# Side-chain swaps in a nanobody against a copper-binding protein

The target is a copper-binding protein from Pseudomonadota, possibly a single domain of it: MLSVTAAAWTPGAFAQAAPANQAAAPASADLTDGEIRKVDKTTGKITIKHGRIKHLDMPAMTMVFQARDATLLDKVQAGDKVRFGADKDGEKLIVTDIQPIR

The starting nanobody, numbered sequentially along its chain: DVQLVESGGGLVQPGGSLRLSCAYSGSIYRINTVDWYRQAPGKERELVAGIAFGVDGYADSTNYADSVKGRFTISRDSAKNTVYLQMNSLKPEDTAVYYCNARVFRSARMYSYWGQGTQVTVSS

Predicted starting complex, target first:
């Protein structure tokens, strides 16, 4: 195996993309606007009326997500406007971050 | 459970048109979205167009990859349980296997069902 094989893929772009520019942007680039419709702290689930989630090919709709961390649900209540991160783990839809909109 | 059958693929010259059909059956009242993806040889599967089924009197909503906007149109005929992809002004780079995908969202889960694919070849 040659060290150049990793370089052949994208030597300068990979090094710069991974540590610097993508790390600075991911939170805003992956976040989706939404309105909290329901918070269920017992099950750890949250219902969000959200805009399009491009990285999940998911259209604007109202959906139930599983909070990755129960403390995310402490920051919000029904009616709140938010920006949130969503991701998929197998078939499970998860919320990775929630930022209330002031 | 949802089953999908694609049809309408074929060989066409550049500038030509094809209409793909995606007939869905089974638990169809639970379908939330139907999307068309394509996969060209040596490339990753990519989203081409999507339609989210409207509920509670709302219209369906559609979305398109930038590479097909203005040329492709996704639509549905709910009486025939079919989603169409009208492909106009076809280019050689549109050559791919086209797949339809139905998604059902329930209880913080996403269930995805795929058709078998239909070949579209754009060649002079």
């Amino acid at each position: 195996m040659l060290s150049v094989t990793a370089a052949a893929w994208t030597p300068g772009a990979f090094a710069q993309a991974a540590p610097a520019n993508q790390a600075a942007a991911p939170a805003s680039a992956d976040l989706t606007d939404g309105e909290i419709r329901k918070v269920d702290k017992t099950t750890g689930k949250i219902t969000i009326k959200h805009g399009r989630i491009k990285h999940l090919d998911m259209p604007a709709m109202t959906m139930v997500f599983q909070a990755r961390d129960a403390t995310l649900l402490d920051k919000v209540q029904a009616g709140d406007k938010v920006r949130f991160g969503a991701d998929k783990d197998g078939e499970k839809l998860i919320v990775t971050d929630i930022q209330p909109i002031r | 459970d949802v089953q999908l059958v694609e049809s309408g693929g074929g060989l066409v010259q550049p500038g030509g048109s094809l209409r793909l059909s995606c007939a869905y059956s089974g638990s169809i009242y639970r379908i939330n979205t139907v999307d068309w993806y394509r996969q060209a040889p040596g490339k990753e599967r990519e989203l081409v167009a999507g339609i989210a089924f409207g509920v509670d009197g709302y219209a369906d909503s559609t979305n398109y990859a930038d590479s097909v906007k203005g040329r492709f149109t996704i639509s549905r005929d709910s009486a025939k349980n079919t989603v169409y992809l009208q492909m106009n002004s076809l280019k050689p780079e549109d050559t791919a296997v086209y797949y339809c995908n139905a998604r059902v969202f329930r209880s913080a889960r996403m269930y995805s069902y795929w058709g078998q694919g239909t070949q579209v070849t754009v060649s002079s």

Every structure and effect here is predicted, and none rests on binding measurements.

## F105T

Does F105T bring stronger predicted binding than the starting sequence, our first working design?

Result: No, predicted binding weakens sharply. The binder's Phe105, in CDR3, rests against the target's Met58, Met61, Met63 and Leu93. With threonine, the binder cannot be placed reliably. A small polar side chain probably covers too little of this greasy patch.

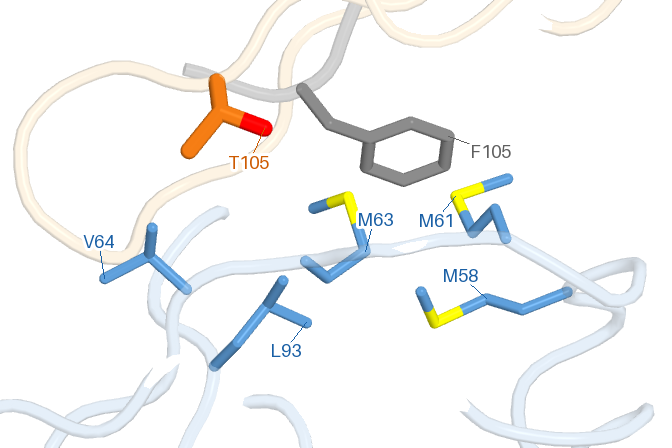
F105T beside target Met58, Met61, Met63 and Leu93, with the old side chain gray, the new one orange and target residues blue. Dashes in these pictures mark polar contacts in a single prediction; some don't hold up in repeat predictions, and the text doesn't count them.

## N32H/R109K

Is N32H/R109K worth pursuing for binding?

Result: No, it is predicted to bind far worse. The binder's Asn32, in CDR1, only grazes target Met61, while Arg109, in CDR3, forms a salt bridge with target Glu91. The variant has no dependable binding arrangement. Lysine keeps the charge but lacks arginine's broad hydrogen-bonding tip, though either swap could be responsible.

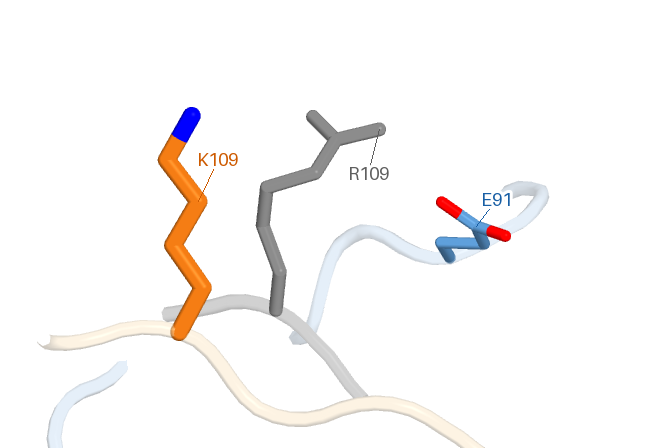
R109K near target Glu91, with the variant overlaid on the earlier pose.

## N32D/Y111F

How would N32D/Y111F change engagement with the target?

Result: It greatly weakens predicted engagement. Asp32 puts a charge where the binder brushes the target's nonpolar Met61, and Phe111 removes the hydroxyl from a CDR3 tyrosine that leans on target Glu91. No trustworthy complex emerges, and the two effects cannot be separated.

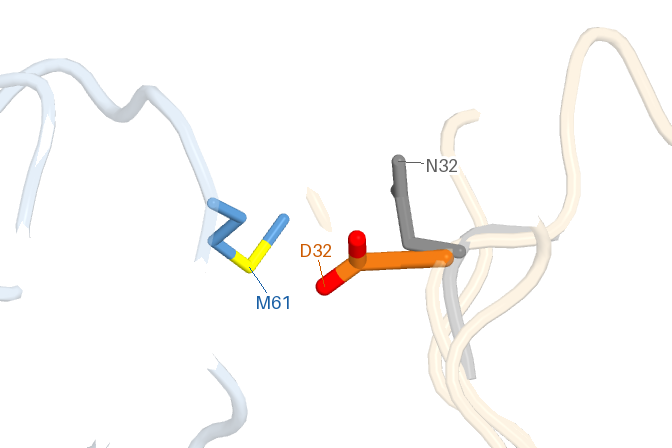
N32D near target Met61, with the variant overlaid on the earlier pose.

## R103H

True or false: with R103H, the binder is expected to bind less well than the working design.

Result: True, and by a wide margin. From CDR3, the binder's Arg103 hydrogen-bonds to the backbone of target Leu56 and Asp57. Histidine leaves the binder's placement uncertain. Being shorter and mostly neutral, it likely lacks the reach and charge that suit this site.

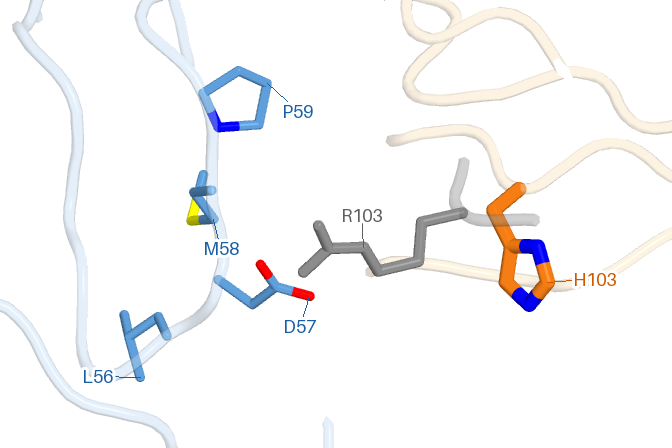
R103H beside target Leu56, Asp57, Met58 and Pro59.

## R103S

Does R103S strengthen predicted binding?

Result: No, predicted binding falls steeply, again without a reliable complex. Serine can donate a hydrogen bond, but it is probably too short to reach the target backbone at Leu56 and Asp57 as arginine does. Polarity alone seems insufficient here.

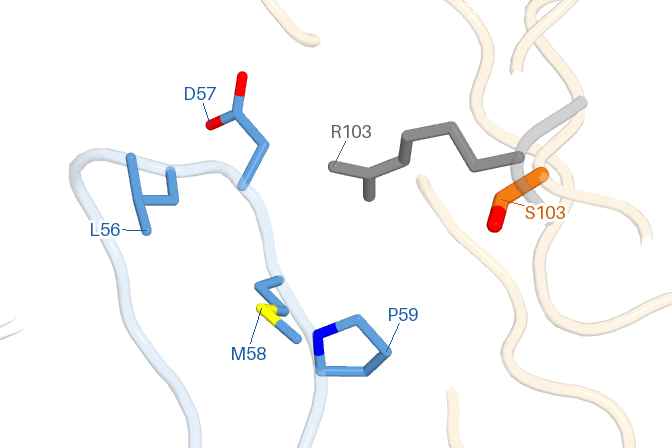
R103S near target Leu56 through Pro59, with the variant overlaid on the earlier pose.

## A52R/S107A

Is A52R/S107A a promising variant for binding?

Result: No, its predicted binding is much poorer. The binder's Ala52, in CDR2, touches target Pro59, and Ser107, in CDR3, just skims target Lys45. The variant finds no convincing position. A charge against the nonpolar proline ring is a plausible cause, but the lost serine hydroxyl may also matter.

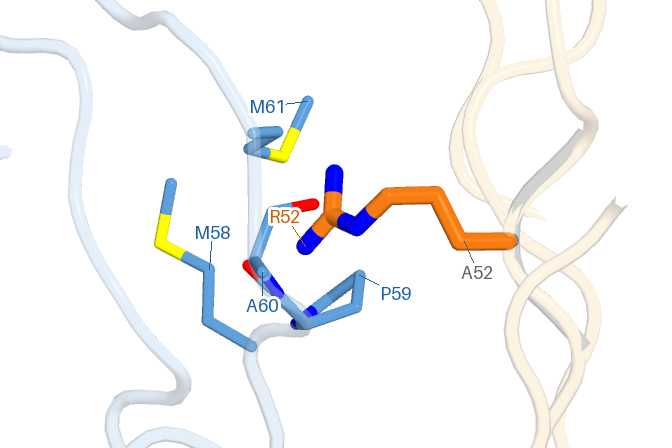
A52R near target Met58, Pro59, Ala60 and Met61, with the variant overlaid on the earlier pose.

## A52D

What would A52D do to engagement?

Result: It weakens predicted engagement severely. Aspartate replaces the methyl group that meets target Pro59, and the docking becomes unreliable. Burying a carboxylate against proline would strip away its water and offer no partner in return.

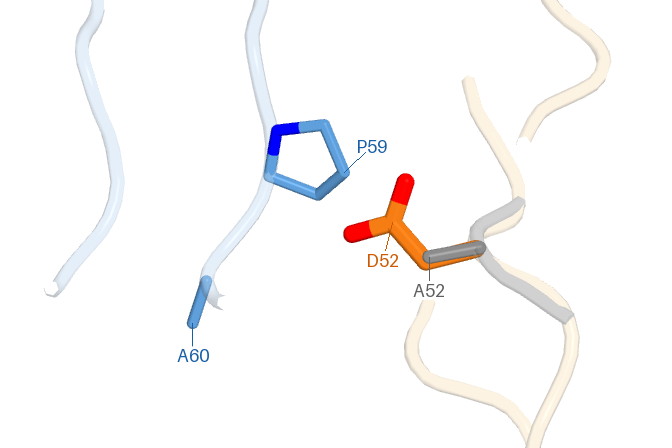
A52D near target Pro59 and Ala60, with the variant overlaid on the earlier pose.

## N32Y

True or false: N32Y lowers predicted binding.

Result: True, it is predicted to bind far less well. The binder's Asn32 has only a glancing contact with target Met61, yet tyrosine leaves no credible complex. That contact does not explain the loss. Since the designs with histidine and aspartate here also fare badly, asparagine may help shape CDR1.

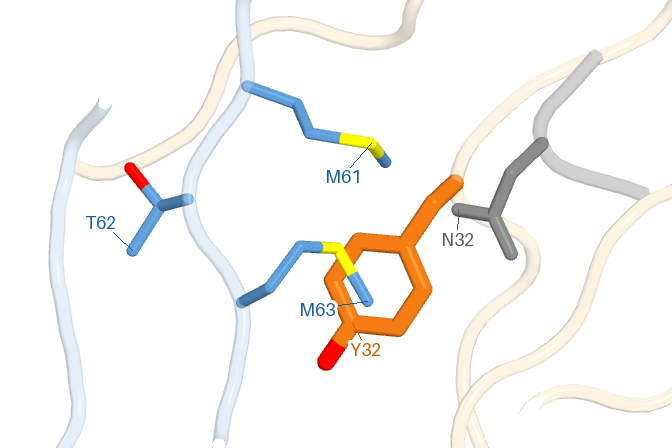
N32Y beside target Met61, Thr62 and Met63.

## F105G

Does F105G give stronger predicted binding than the working design?

Result: No, predicted binding is far weaker. Glycine removes the whole side chain that meets target Met58, Met61, Met63 and Leu93, and the binder's position becomes doubtful. Together with the threonine swap, this suggests that the patch needs substantial nonpolar cover.

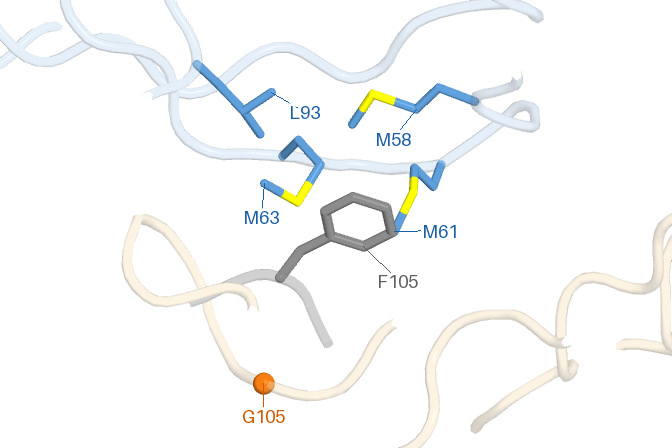
F105G near target Met58, Met61, Met63 and Leu93, with the variant overlaid on the earlier pose.

## R103K/M110I

Is R103K/M110I worth pursuing for binding?

Result: Yes, it is predicted to bind better, and it becomes the working design. Lys103 trades arginine's backbone hydrogen bonds for a salt bridge with target Asp57, retaining the length and charge that histidine and serine lack. Ile110, also in CDR3, keeps methionine's contacts with target Lys88 and Leu93 and its backbone hydrogen bond to Glu91, and now presses against Glu91 too.

Elsewhere, the binder's Phe105 gains target Pro59 but loses Leu93, and Ala108 loses target Gln66. The binder's Asp35 comes close to target Asp57, a like-charge pairing that Lys103 may soften. Neither swap can take the credit alone.

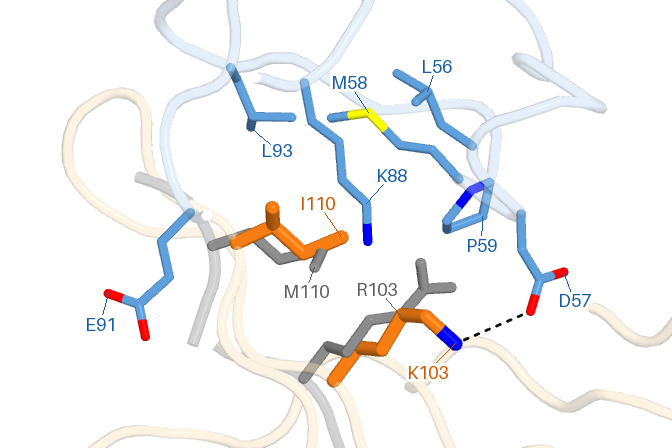
R103K/M110I beside target Leu56 through Pro59, Lys88, Glu91 and Leu93.

## T33M/F105L

How would T33M/F105L alter engagement?

Result: It weakens predicted engagement greatly. The binder's Thr33, in CDR1, sits against target Pro59, while Phe105 spans Met58, Pro59, Met61 and Met63. The variant cannot be docked with confidence. Leucine is nonpolar but may not replace a broad, flat ring, and methionine may crowd the proline. Either could account for the loss.

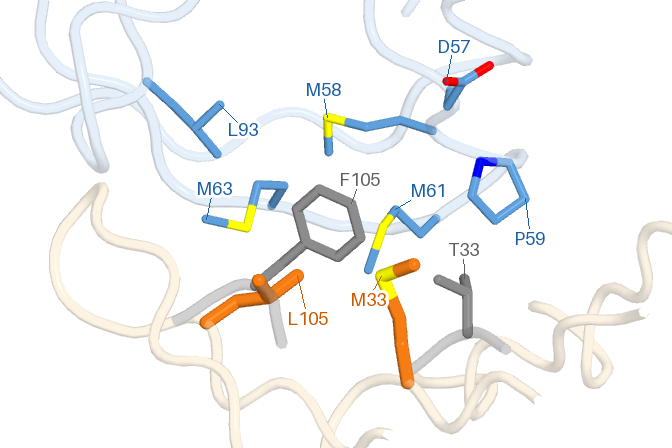
T33M/F105L beside target Asp57, Met58, Pro59, Met61, Met63 and Leu93.

## A52F/I110V

True or false: with A52F/I110V, predicted binding drops below that of the working design.

Result: False; predicted binding is far stronger, and both swaps carry forward. Where alanine reaches only Pro59, the binder's Phe52 lies against the target's Arg52, Asp57 and Pro59. Val110 keeps the contacts of isoleucine.

The binder also shifts. Its Asn32 now meets target Pro59, its Thr33 leaves that proline to hydrogen-bond with the backbone of target Asp57, and its framework Ser61 hydrogen-bonds to target Arg52. Phe105 gives up target Met63. The new ring is the likelier driver, though it is not tested alone. If so, position 52 welcomes nonpolar bulk, and the earlier trouble there may stem from charge.

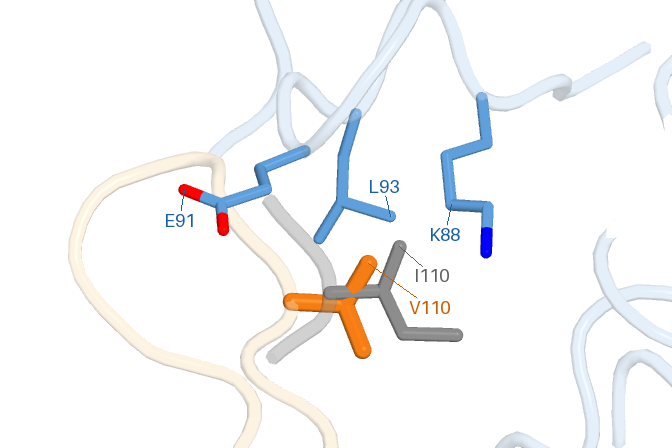
I110V beside target Lys88, Glu91 and Leu93, with the earlier binder overlaid on the new pose.

## N32D/D56N

Does N32D/D56N improve predicted binding?

Result: No, predicted binding weakens. The binder's Asn32 touches target Pro59, and its Asp56, in CDR2, hydrogen-bonds to the backbone of target Thr62. Neither replacement holds a lasting contact.

As the binder moves, Thr33 exchanges its hydrogen bond to target Asp57 for contact with Pro59, and Phe52 leaves target Arg52 and gains Met61. The binder's framework Tyr37 hydrogen-bonds to Asp57, and its Asp35 draws away from that like charge, but these gains apparently fall short.

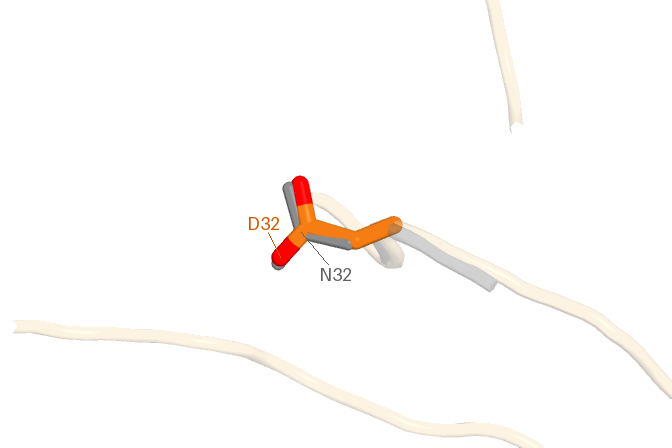
N32D with the earlier binder overlaid on the new pose and no target residue close enough to be drawn.

## A108G

Is A108G worth taking further for binding?

Result: Yes, it is predicted to bind better, and it joins the working design. The binder's Ala108, in CDR3, touches target Val64 and Phe65 and makes a backbone-to-backbone hydrogen bond with Leu93. Glycine keeps only the hydrogen bond, so the contacts do not explain the gain. Its greater backbone freedom may let the loop settle more comfortably against the target strand.

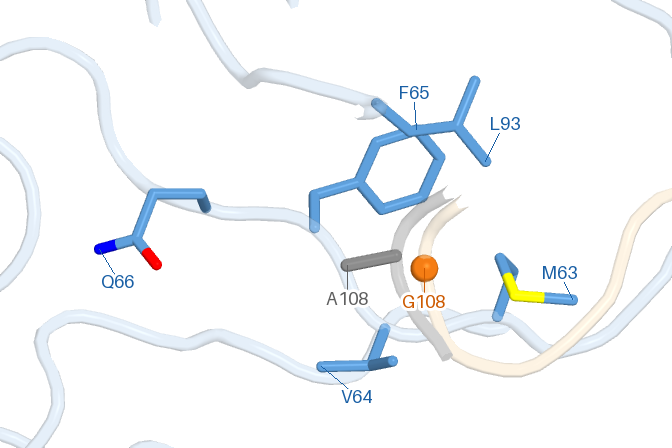
A108G beside target Met63, Val64, Phe65, Gln66 and Leu93.

## Y111S

How would Y111S affect engagement?

Result: It leaves predicted engagement about the same, so the working design keeps tyrosine. The binder's Tyr111 rests on target Glu91, whereas serine makes no persistent contact. The ring seems to contribute little, perhaps because the binder's Arg109 and Val110 already hold that glutamate.

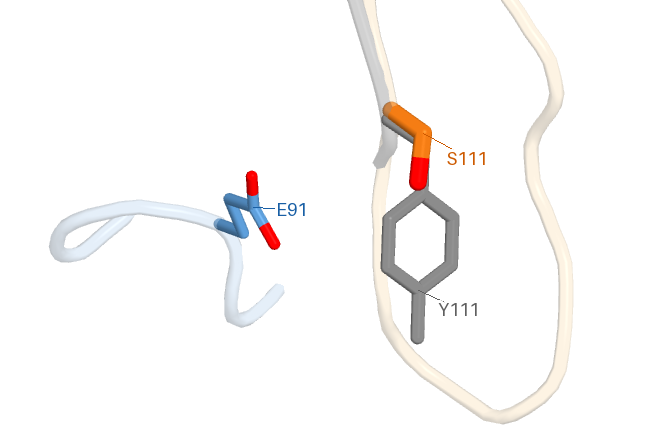
Y111S beside target Glu91.

## S107D/V110I

True or false: with S107D/V110I, the binder is predicted to bind less well than the working design.

Result: True, far less well, and neither swap is kept. The binder's Ser107 only brushes target Met63 and Val64, while Asp107 forms a salt bridge with target Lys45. Ile110 retains Leu93 and the backbone hydrogen bond to Glu91, but trades its packing against Glu91 for Lys88. The binder shifts, and its Asn32 loses target Pro59.

Isoleucine at 110 belongs to an earlier working design, which casts some suspicion on the aspartate, though neither swap is isolated. A new salt bridge does not guarantee a better interface.

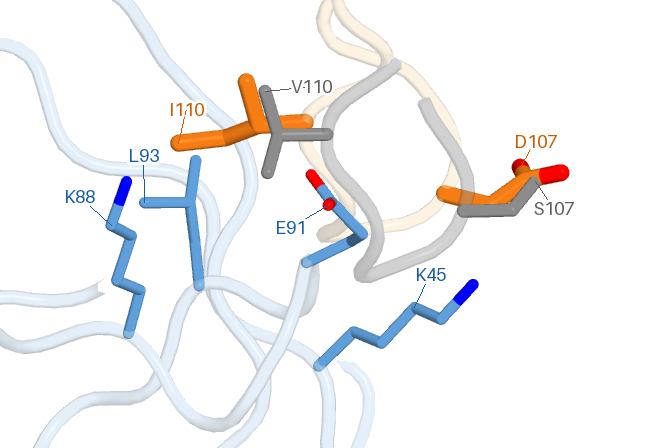
S107D/V110I beside target Lys45, Lys88, Glu91 and Leu93, with the earlier binder overlaid on the new pose.

## What this target wants from a binder

The best design carries A52F/R103K/A108G/M110V. It is predicted to bind far better than the start, with a confidently modelled interface: DVQLVESGGGLVQPGGSLRLSCAYSGSIYRINTVDWYRQAPGKERELVAGIFFGVDGYADSTNYADSVKGRFTISRDSAKNTVYLQMNSLKPEDTAVYYCNAKVFRSGRVYSYWGQGTQVTVSS

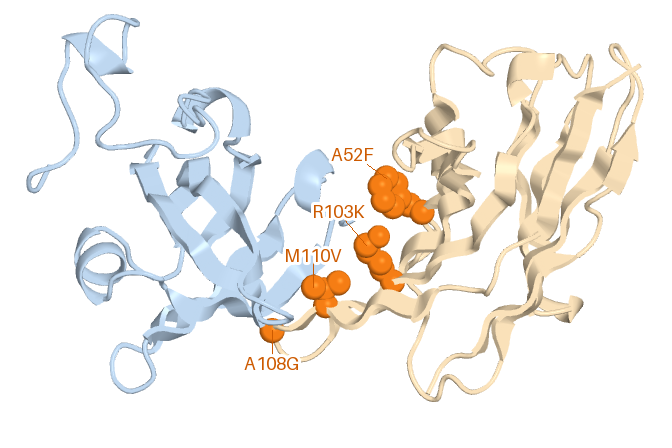
The whole final complex, with the target pale blue, the binder pale orange and the side chains that differ from the start as orange spheres.

Around the target's loop from Asp57 to Pro59, the predictions favor aromatic rings and a long positive side chain. The binder's Phe105 covers that loop along with target Met61 and Leu93, while Phe52 meets the loop and reaches target Arg52, which the binder's Ser61 also hydrogen-bonds. Lys103 pairs with target Asp57, Thr33 bonds to its backbone, and Asn32 rests on Pro59.

At the target's Glu91 and Leu93, the predictions favor backbone pairing with compact side chains, glycine at binder position 108 and valine at 110, beside the salt bridge from Arg109. Position 111 tolerates losing its ring.

The predictions argue against shrinking the binder's Phe105, putting a short or neutral residue at 103, placing a charge at 52 or replacing Asn32. They also counsel caution with aspartate at 107. The preferences at positions 33, 107, 109 and 110, and for Phe52 and Lys103, rest on paired swaps and are less certain.